# Reshaping a minibinder against mussel lysozyme, swap by swap

The surface this binder covers, on a lysozyme from freshwater mussels (Unionidae), combines a helix bearing asparagine, glutamate and histidine, a loop tyrosine and a stretch near the C-terminus. A 94-residue helical minibinder lies across it, using mainly its first two helices. Every structure and change in binding described here comes from a computer prediction, with nothing measured at the bench.

Target sequence: MFKLVYVVVLFMVQMPTGAIRKSSADISNECLHCICMVESDCKDPKCVMDLGSLSCGPYQIKDPYWNDCGKPGSSWKECASNKTCAENCMRQYRIRYQNRIGSCSRYCEFQARLHNGGPNGCTTRKSSTDVYWAKVKKCLETGLPWR

Starting binder: QPELTLEQVRQGFLQAAAQRDEYQERAGQPDERLSEIVSQMFRAYRQFAEVDQALQRRPTGALRARRAELSAQFQRLLRQSQQRYQELMRRLQQ

Structure prediction before any mutation:
């Protein structure tokens, strides 16, 4: 009678998925770099009007994105302009929508299309994120500066 | 050790990044050591590309020495990444 086998299996099944997802949700440094290069040349342009709403900071984060990542920092604009805060927001946004990966590659494609197209950037809106992903992919492949 | 070309540096980085990603996919979690090596390779790759571009515009002895230094650094990191990846793949087969 192997009760220890069942205890081990139940313990493994009951391990917090948040801890595993937090570890597996990390975004590579080259992916973050290429996204900020595409968004702002990795500078801080503050807030820029884009398609009827403001996008702020090195990663050009919009207010609804900041809300979805859990509102880190003291405000959307302050967080977006702080590269560390913005990157943490991007990690939380990825965790929140990790079930929306669709047919994207798990690593930078998912992150890039998610960043550009929102929660459906790899699913119902995937074709609308093709150009953005192509720019990020070229940055990853050509060794930067991609310009 | 011959000096790497920019294309060889690029391909070496892409291979190491793909191997990091393959392990994460198969294991369900990243390897922190391999991820750190690949992060260092990315920084060396960027620096190599910048120096190589600068040499196209203005060849100097200092820039050639810097490119050779970056090539040697990248080759050490590539060997480290390959060694770590082989160790990780052996563990997955158990």
């Amino acid at each position: 009678m192997f009760k220890l086998v069942y205890v081990v299996v139940l313990f493994m099944v009951q391990m917090p998925t948040g801890a595993i997802r937090k570890s597996s949700a990390d975004i590579s440094n080259e992916c973050l770099h290429c996204i900020c290069m595409v968004e702002s040349d990795c500078k801080d342009p503050k807030c820029v009007m884009d398609l009827g709403s403001l996008s702020c900071g090195p990663y050009q984060i919009k207010d609804p994105y900041w809300n979805d990542c859990g509102k880190p920092g003291s405000s959307w604009k302050e967080c977006a302009s702080n590269k560390t805060c913005a990157e943490n927001c991007m990690r939380q946004y990825r965790i929140r929508y990790q079930n929306r990966i669709g047919s994207c590659s798990r690593y930078c494609e998912f992150q890039a299309r998610l960043h550009n197209g929102g929660p459906n950037g790899c699913t119902t809106r995937k074709s609308s994120t093709d150009v953005y992903w192509a720019k990020v992919k070229k940055c990853l492949e050509t060794g930067l500066p991609w310009r | 050790q011959p000096e790497l070309t920019l294309e060889q540096v690029r391909q070496g980085f892409l291979q190491a990044a793909a191997q990091r990603d393959e392990y994460q996919e198969r294991a369900g979690q990243p390897d922190e050591r391999l991820s750190e090596i690949v992060s260092q390779m990315f920084r060396a790759y960027r620096q190599f590309a910048e120096v190589d571009q600068a040499l196209q515009r203005r060849p100097t002895g200092a820039l050639r020495a810097r490119r050779a230094e970056l090539s040697a650094q990248f080759q050490r990191l590539l060997r480290q990444s390959q060694q770590r990846y082989q160790e990780l793949m052996r563990r997955l087969q158990q």

Each mutant is made from, and compared with, the running best, which at first is the starting binder.

## R10→H and R46→E

What happens when two binder arginines become histidine and glutamate? Predicted affinity falls. Binder R10, on helix 1, hydrogen-bonds to the backbone of target E141 and rests against T142, while binder R46, on helix 2, lies against target H33 and L144. The mutant cannot be placed reliably, so its contacts are unknown and neither swap can be singled out.

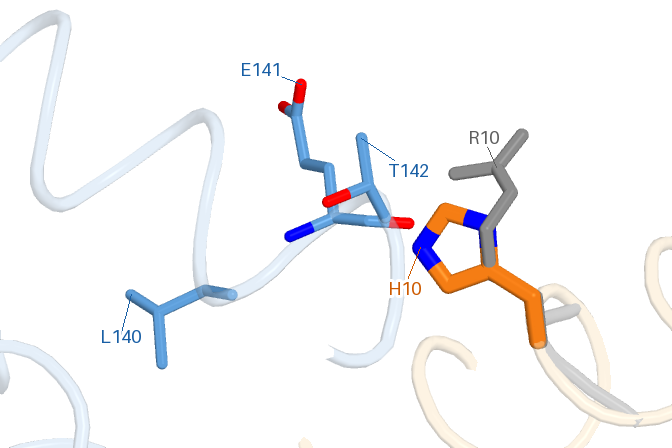
R10→H laid onto the earlier pose, with the old side chain in gray, the new one in orange and target L140, E141 and T142 in blue. The close-ups each come from a single predicted structure, whose polar contacts are dashed; a bond that most other predictions lack is treated as absent in the text.

## R10→N and P30→L

How does asparagine at position 10 fare alongside leucine at 30? The pair is predicted to be severely damaging, and no dependable complex emerges. Asparagine may be too short to reach the target backbone as arginine does. Replacing binder P30, which sits against target S23, could also loosen its loop.

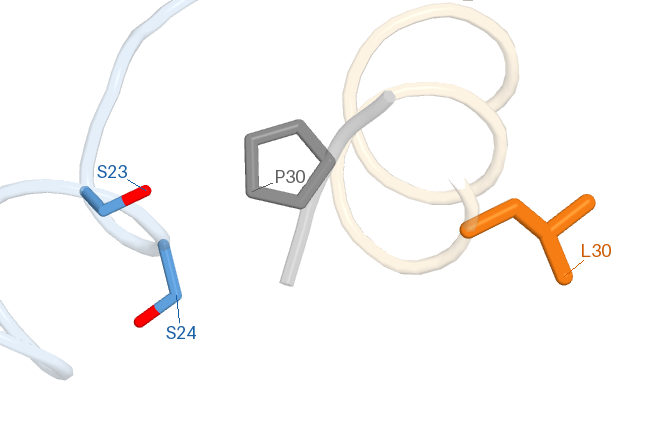
P30→L laid onto the earlier pose, beside target S23 and S24.

## R20→F, D21→H and V38→T

What if two charged residues become rings, and a valine becomes threonine? The mutant comes out behind in the prediction, with its placement uncertain. Phenylalanine cannot keep the salt bridge from binder R20 to target E30, a plausible cost. But binder D21, which leans on target Y107, changes too, as does binder V38, which has no steady partner on the target.

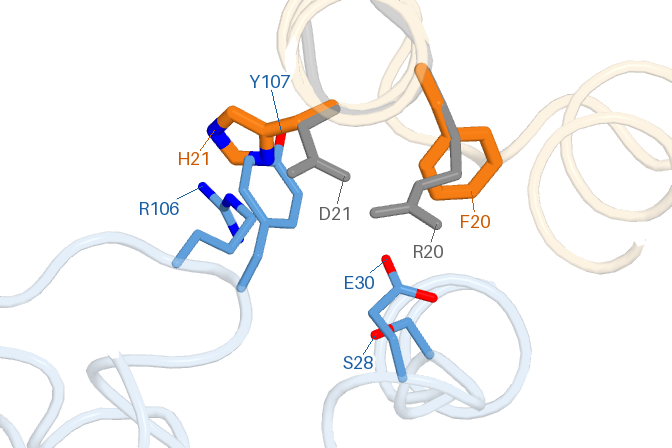
R20→F and D21→H laid onto the earlier pose, near target S28, E30, R106 and Y107.

## F13→L and D21→H

And if that histidine is paired with leucine at 13? Predicted binding is much weaker. The ring of binder F13 lies against target E30, and the smaller leucine may cover that side chain less well. With no reliable pose, and position 21 also changed, this remains an inference.

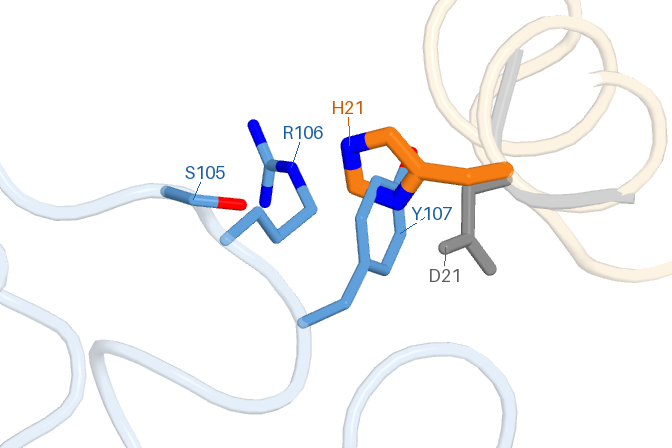
D21→H laid onto the earlier pose, near target S105, R106 and Y107.

## D21→V

What does valine at 21 do on its own? It is predicted to be deleterious. Aspartate rests against target Y107, whereas the valine mutant has no clear binding arrangement. Valine branches close to the backbone and is a mediocre helix former, so its shape may suit this part of helix 1 poorly.

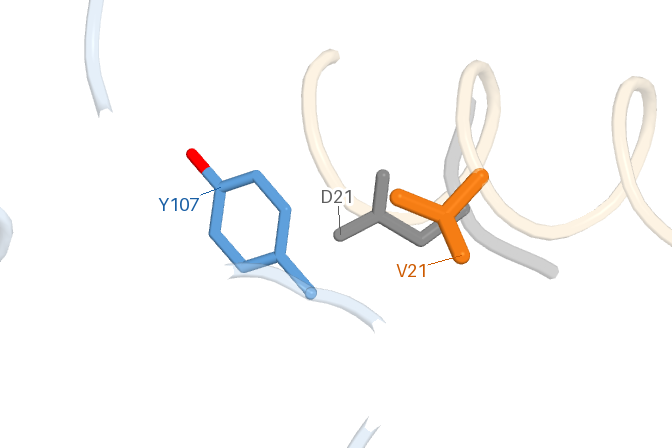
D21→V beside target Y107.

## F13→D, L14→I and E50→N

How do aspartate at 13, isoleucine at 14 and asparagine at 50 fare together? Predicted affinity falls sharply, and the pose is unresolved. In the running best, binder L14 only grazes target L140 and E141, and binder E50 makes no lasting contact. The likeliest suspect is F13→D, which puts a negative charge where a ring meets the acidic target E30, though it is not tested alone.

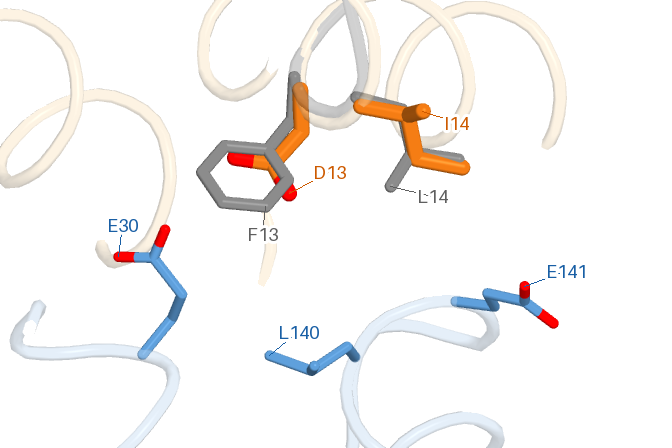
F13→D and L14→I laid onto the earlier pose, with target E30, L140 and E141.

## A17→F, Q24→L and F42→D

What if helix 1 gains hydrophobic bulk while helix 2 trades a ring for an acid? The mutant comes out far behind in the prediction and has no trustworthy pose. Binder F42 covers target E30 and H33, so aspartate may both lose packing and add repulsion. Phenylalanine might also crowd the spot where binder A17 brushes target E30, and leucine replaces binder Q24, a partner of target Y107.

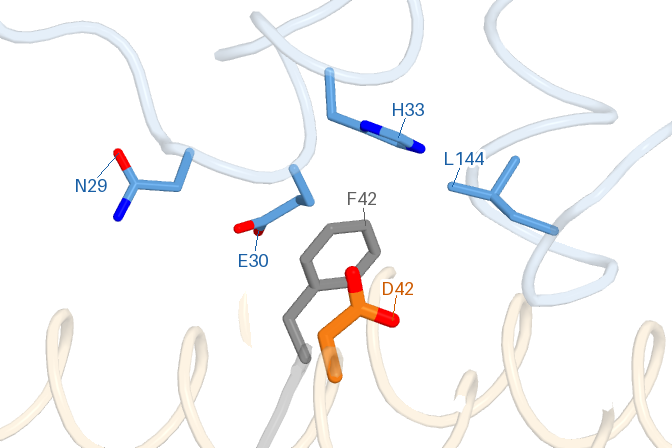
F42→D laid onto the earlier pose, with target N29, E30, H33 and L144.

## Y45→S

What comes of shrinking the tyrosine at 45 to serine? Predicted affinity rises, and this mutant becomes the running best. The tyrosine hydrogen-bonds to the backbone of target T142 and G143 and lies against G143. With serine the binder shifts, and binder S45 and R46 both meet target P145.

Tyrosine's hydrogen bonds are apparently dispensable. Perhaps accommodating its hydroxyl at the end of a long, rigid side chain holds helix 2 in a less favorable position.

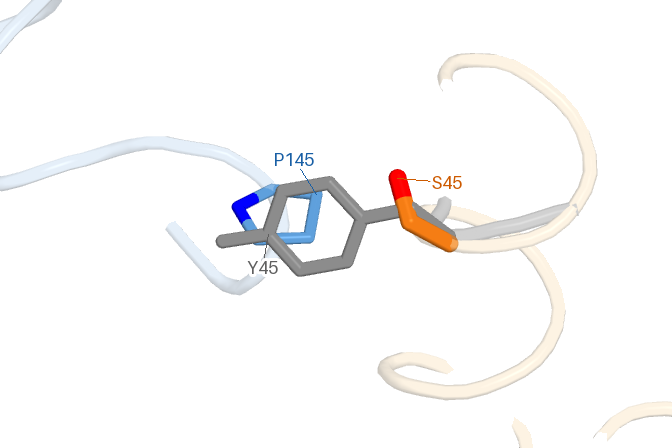
Y45→S beside target P145, with the old binder laid onto the new pose.

## R33→E and S45→F

What about phenylalanine at 45, together with a charge reversal at 33? The pair is predicted to be strongly beneficial, and both swaps are carried forward. Binder F45 settles against target E141, T142 and G143 as the pose shifts again. Binder R10 gains packing against target E141, binder Q24 hydrogen-bonds to the backbone of target S23, and binder S39 presses against target N29. In exchange, binder F42 leaves target N29 and L144, and binder positions 45 and 46 leave target P145.

A ring without a hydroxyl may cover this stretch without needing a polar partner. Binder position 33 has no steady contact before or after, but its charge could act at a distance, so the credit belongs to the pair.

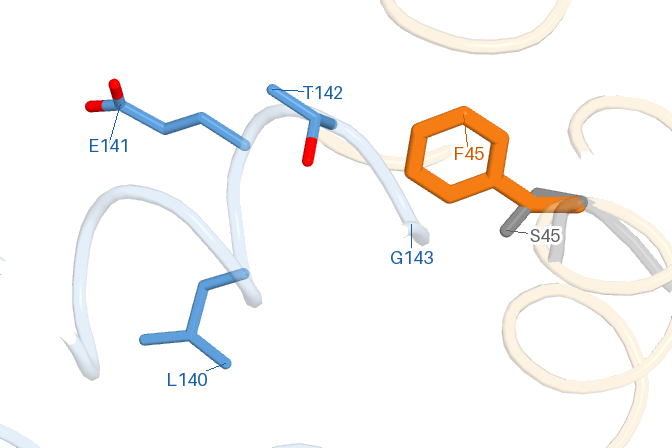
S45→F with target L140, E141, T142 and G143, the old binder laid onto the new pose.

## D21→M and E50→F

Does it matter if two binder acids turn hydrophobic? The change is predicted to be neutral, and the running best stays. Binder M21 lies against target R106 and Y107, but the backbone hydrogen bond to Y107 goes. Binder F50 only skims target L144, as the glutamate does.

Binder R20 moves its salt bridge from target E30 to D26, while binder A17 and Q24 pick up target Y107 and D26, respectively. The gains and losses may simply cancel.

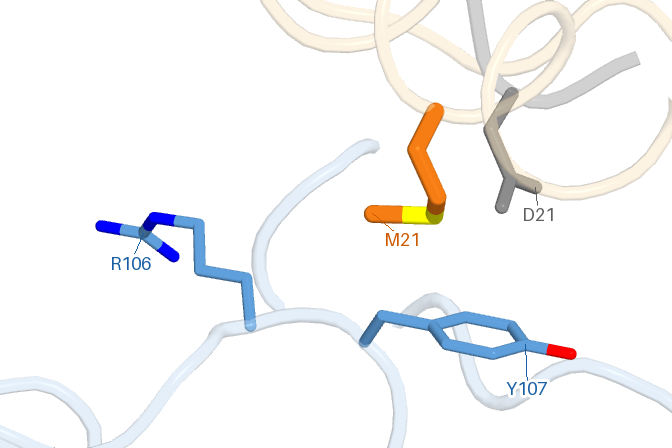
D21→M beside target R106 and Y107.

## Q29→R and A49→E

What do new charges in the binder's loop and on helix 2 bring? Predicted binding is far weaker. Binder A49 nestles against target L144, and binder Q29 lightly touches target S23. The mutant adopts a different pose in which neither new residue holds a contact. A charged glutamate plausibly fits badly where a methyl group meets leucine, although the arginine may contribute.

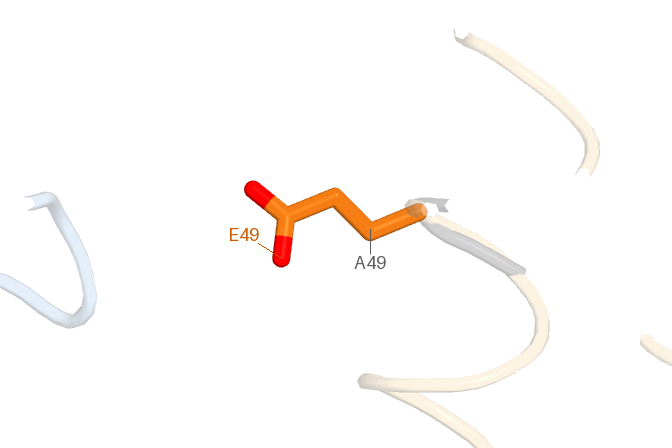
A49→E with the old binder laid onto the new pose and no target residue close enough to draw.

## F45→L and E50→A

How does the design respond to leucine at 45 and alanine at 50? Predicted affinity falls steeply. Where binder F45 spans target E141 to G143, leucine reaches only G143, and alanine loses binder E50's faint touch on target L144. In the shifted pose, binder R46 gains a hydrogen bond to target H33, while binder Q24 loses its bond to target S23. The ring's broad face probably matters in this arrangement, though the two swaps are not separated.

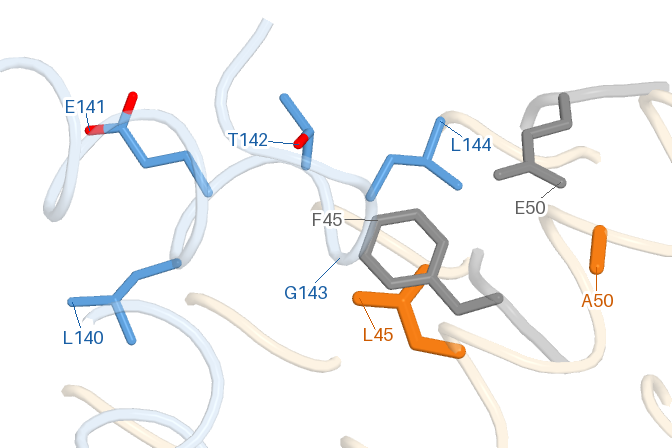
F45→L and E50→A with target residues L140 through L144.

## R20→L

What happens with leucine in place of the arginine at 20? This single swap is predicted to be highly deleterious. The salt bridge to target E30 disappears, and leucine just grazes target Y107. As the binder shifts, its contacts around Y107 rearrange and its F42 meets target C34. Binder Q24 loses its hydrogen bond to target S23, and binder S39 its packing against target N29. Pairing arginine with a target acid seems to help hold the wider interface in register.

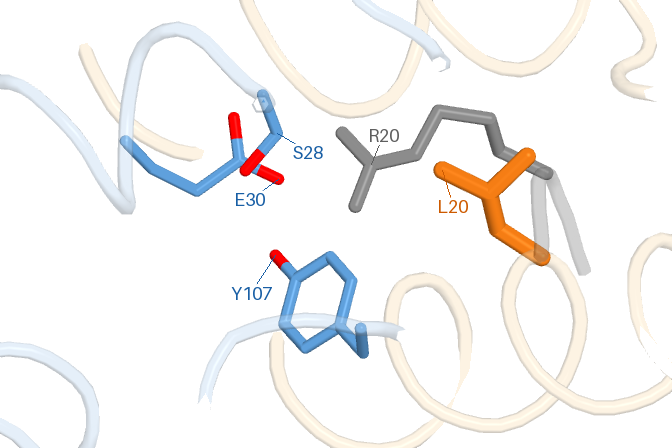
R20→L with target S28, E30 and Y107.

## Q86→R

Does an arginine on helix 3 make a difference? It is predicted to be tolerated, with essentially no change, and is not kept. Neither side chain at 86 steadily contacts the target, which probably explains the indifference, though binder Q24 does gain a contact with target Y107.

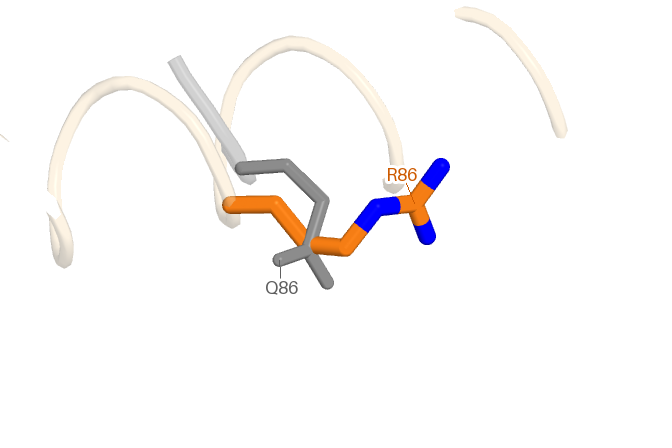
Q86→R, with no target residue close enough to draw.

## R10→E

What does reversing the charge at 10 do? The mutant comes out far behind in the prediction and cannot be positioned with confidence. In the running best, binder R10 lies against target E141, which a glutamate would be expected to repel. Together with the histidine and asparagine mutants, this suggests a preference for a long, positive side chain.

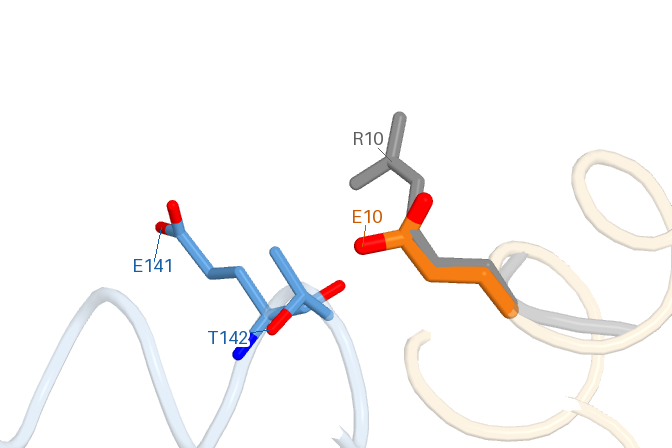
R10→E laid onto the earlier pose, beside target E141 and T142.

## L14→F, D21→E and E36→Q

How do a ring at 14, a longer acid at 21 and an amide at 36 combine? They are predicted to be advantageous, and all three enter the running best. Binder L14 hardly reaches target L140, but F14 packs against target V7, L10, F11 and E141. Binder E21 stays against target Y107 without the backbone hydrogen bond, and binder position 36 has no steady contact either way.

The pose shifts, bringing binder Q11 onto target F2 and binder A18 onto target Y6. Binder Q24 moves its hydrogen bond from target S23 to D26, and binder R10 loses its packing against target E141. Burying the target's hydrophobic N-terminal helix is an appealing explanation, but no mutant isolates L14→F.

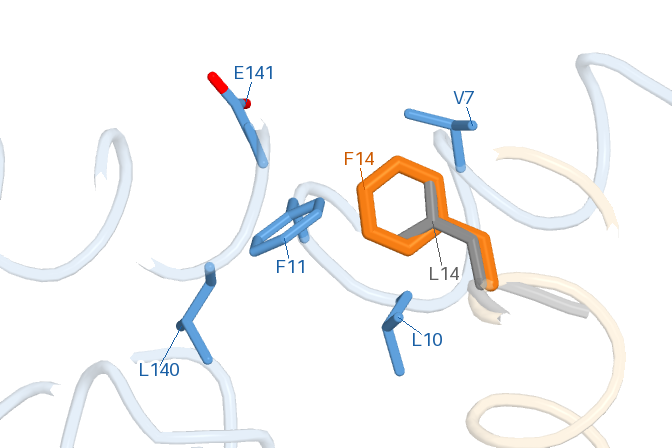
L14→F with target V7, L10, F11, L140 and E141, the old binder laid onto the new pose.

## L14→F, D21→E, R33→E, E36→Q and Y45→F together

The overall best design carries these five swaps and comes out far ahead of the start in the prediction, with a confidently modelled interface.

Final binder: QPELTLEQVRQGFFQAAAQREEYQERAGQPDEELSQIVSQMFRAFRQFAEVDQALQRRPTGALRARRAELSAQFQRLLRQSQQRYQELMRRLQQ

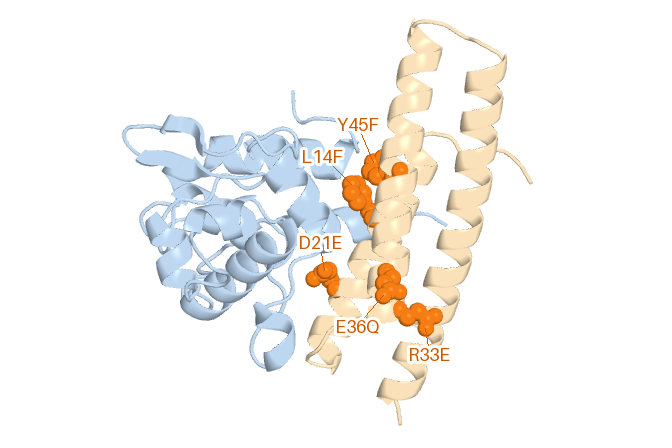
The whole final complex, with the target pale blue, the binder pale orange and side chains that differ from the start as orange spheres.

## What this target wants

The predictions favor arginine at binder positions 10 and 20, the first hydrogen-bonding to the backbone of target E141 and the second forming a salt bridge with target E30. Single swaps support both. On evidence from combined swaps, they also favor phenylalanines: binder F13 and F42 over the target helix bearing E30, binder F45 across target E141 to G143, and binder F14 against the target's N-terminal helix. A small, nonpolar residue at binder 49 appears to suit target L144, while binder 21 accepts aspartate, glutamate or methionine beside target Y107.

The predictions disfavor glutamate at binder 10, leucine at 20 and valine at 21. Less certainly, they argue against acids at 13, 42 and 49, and against leucine or tyrosine in place of phenylalanine at 45.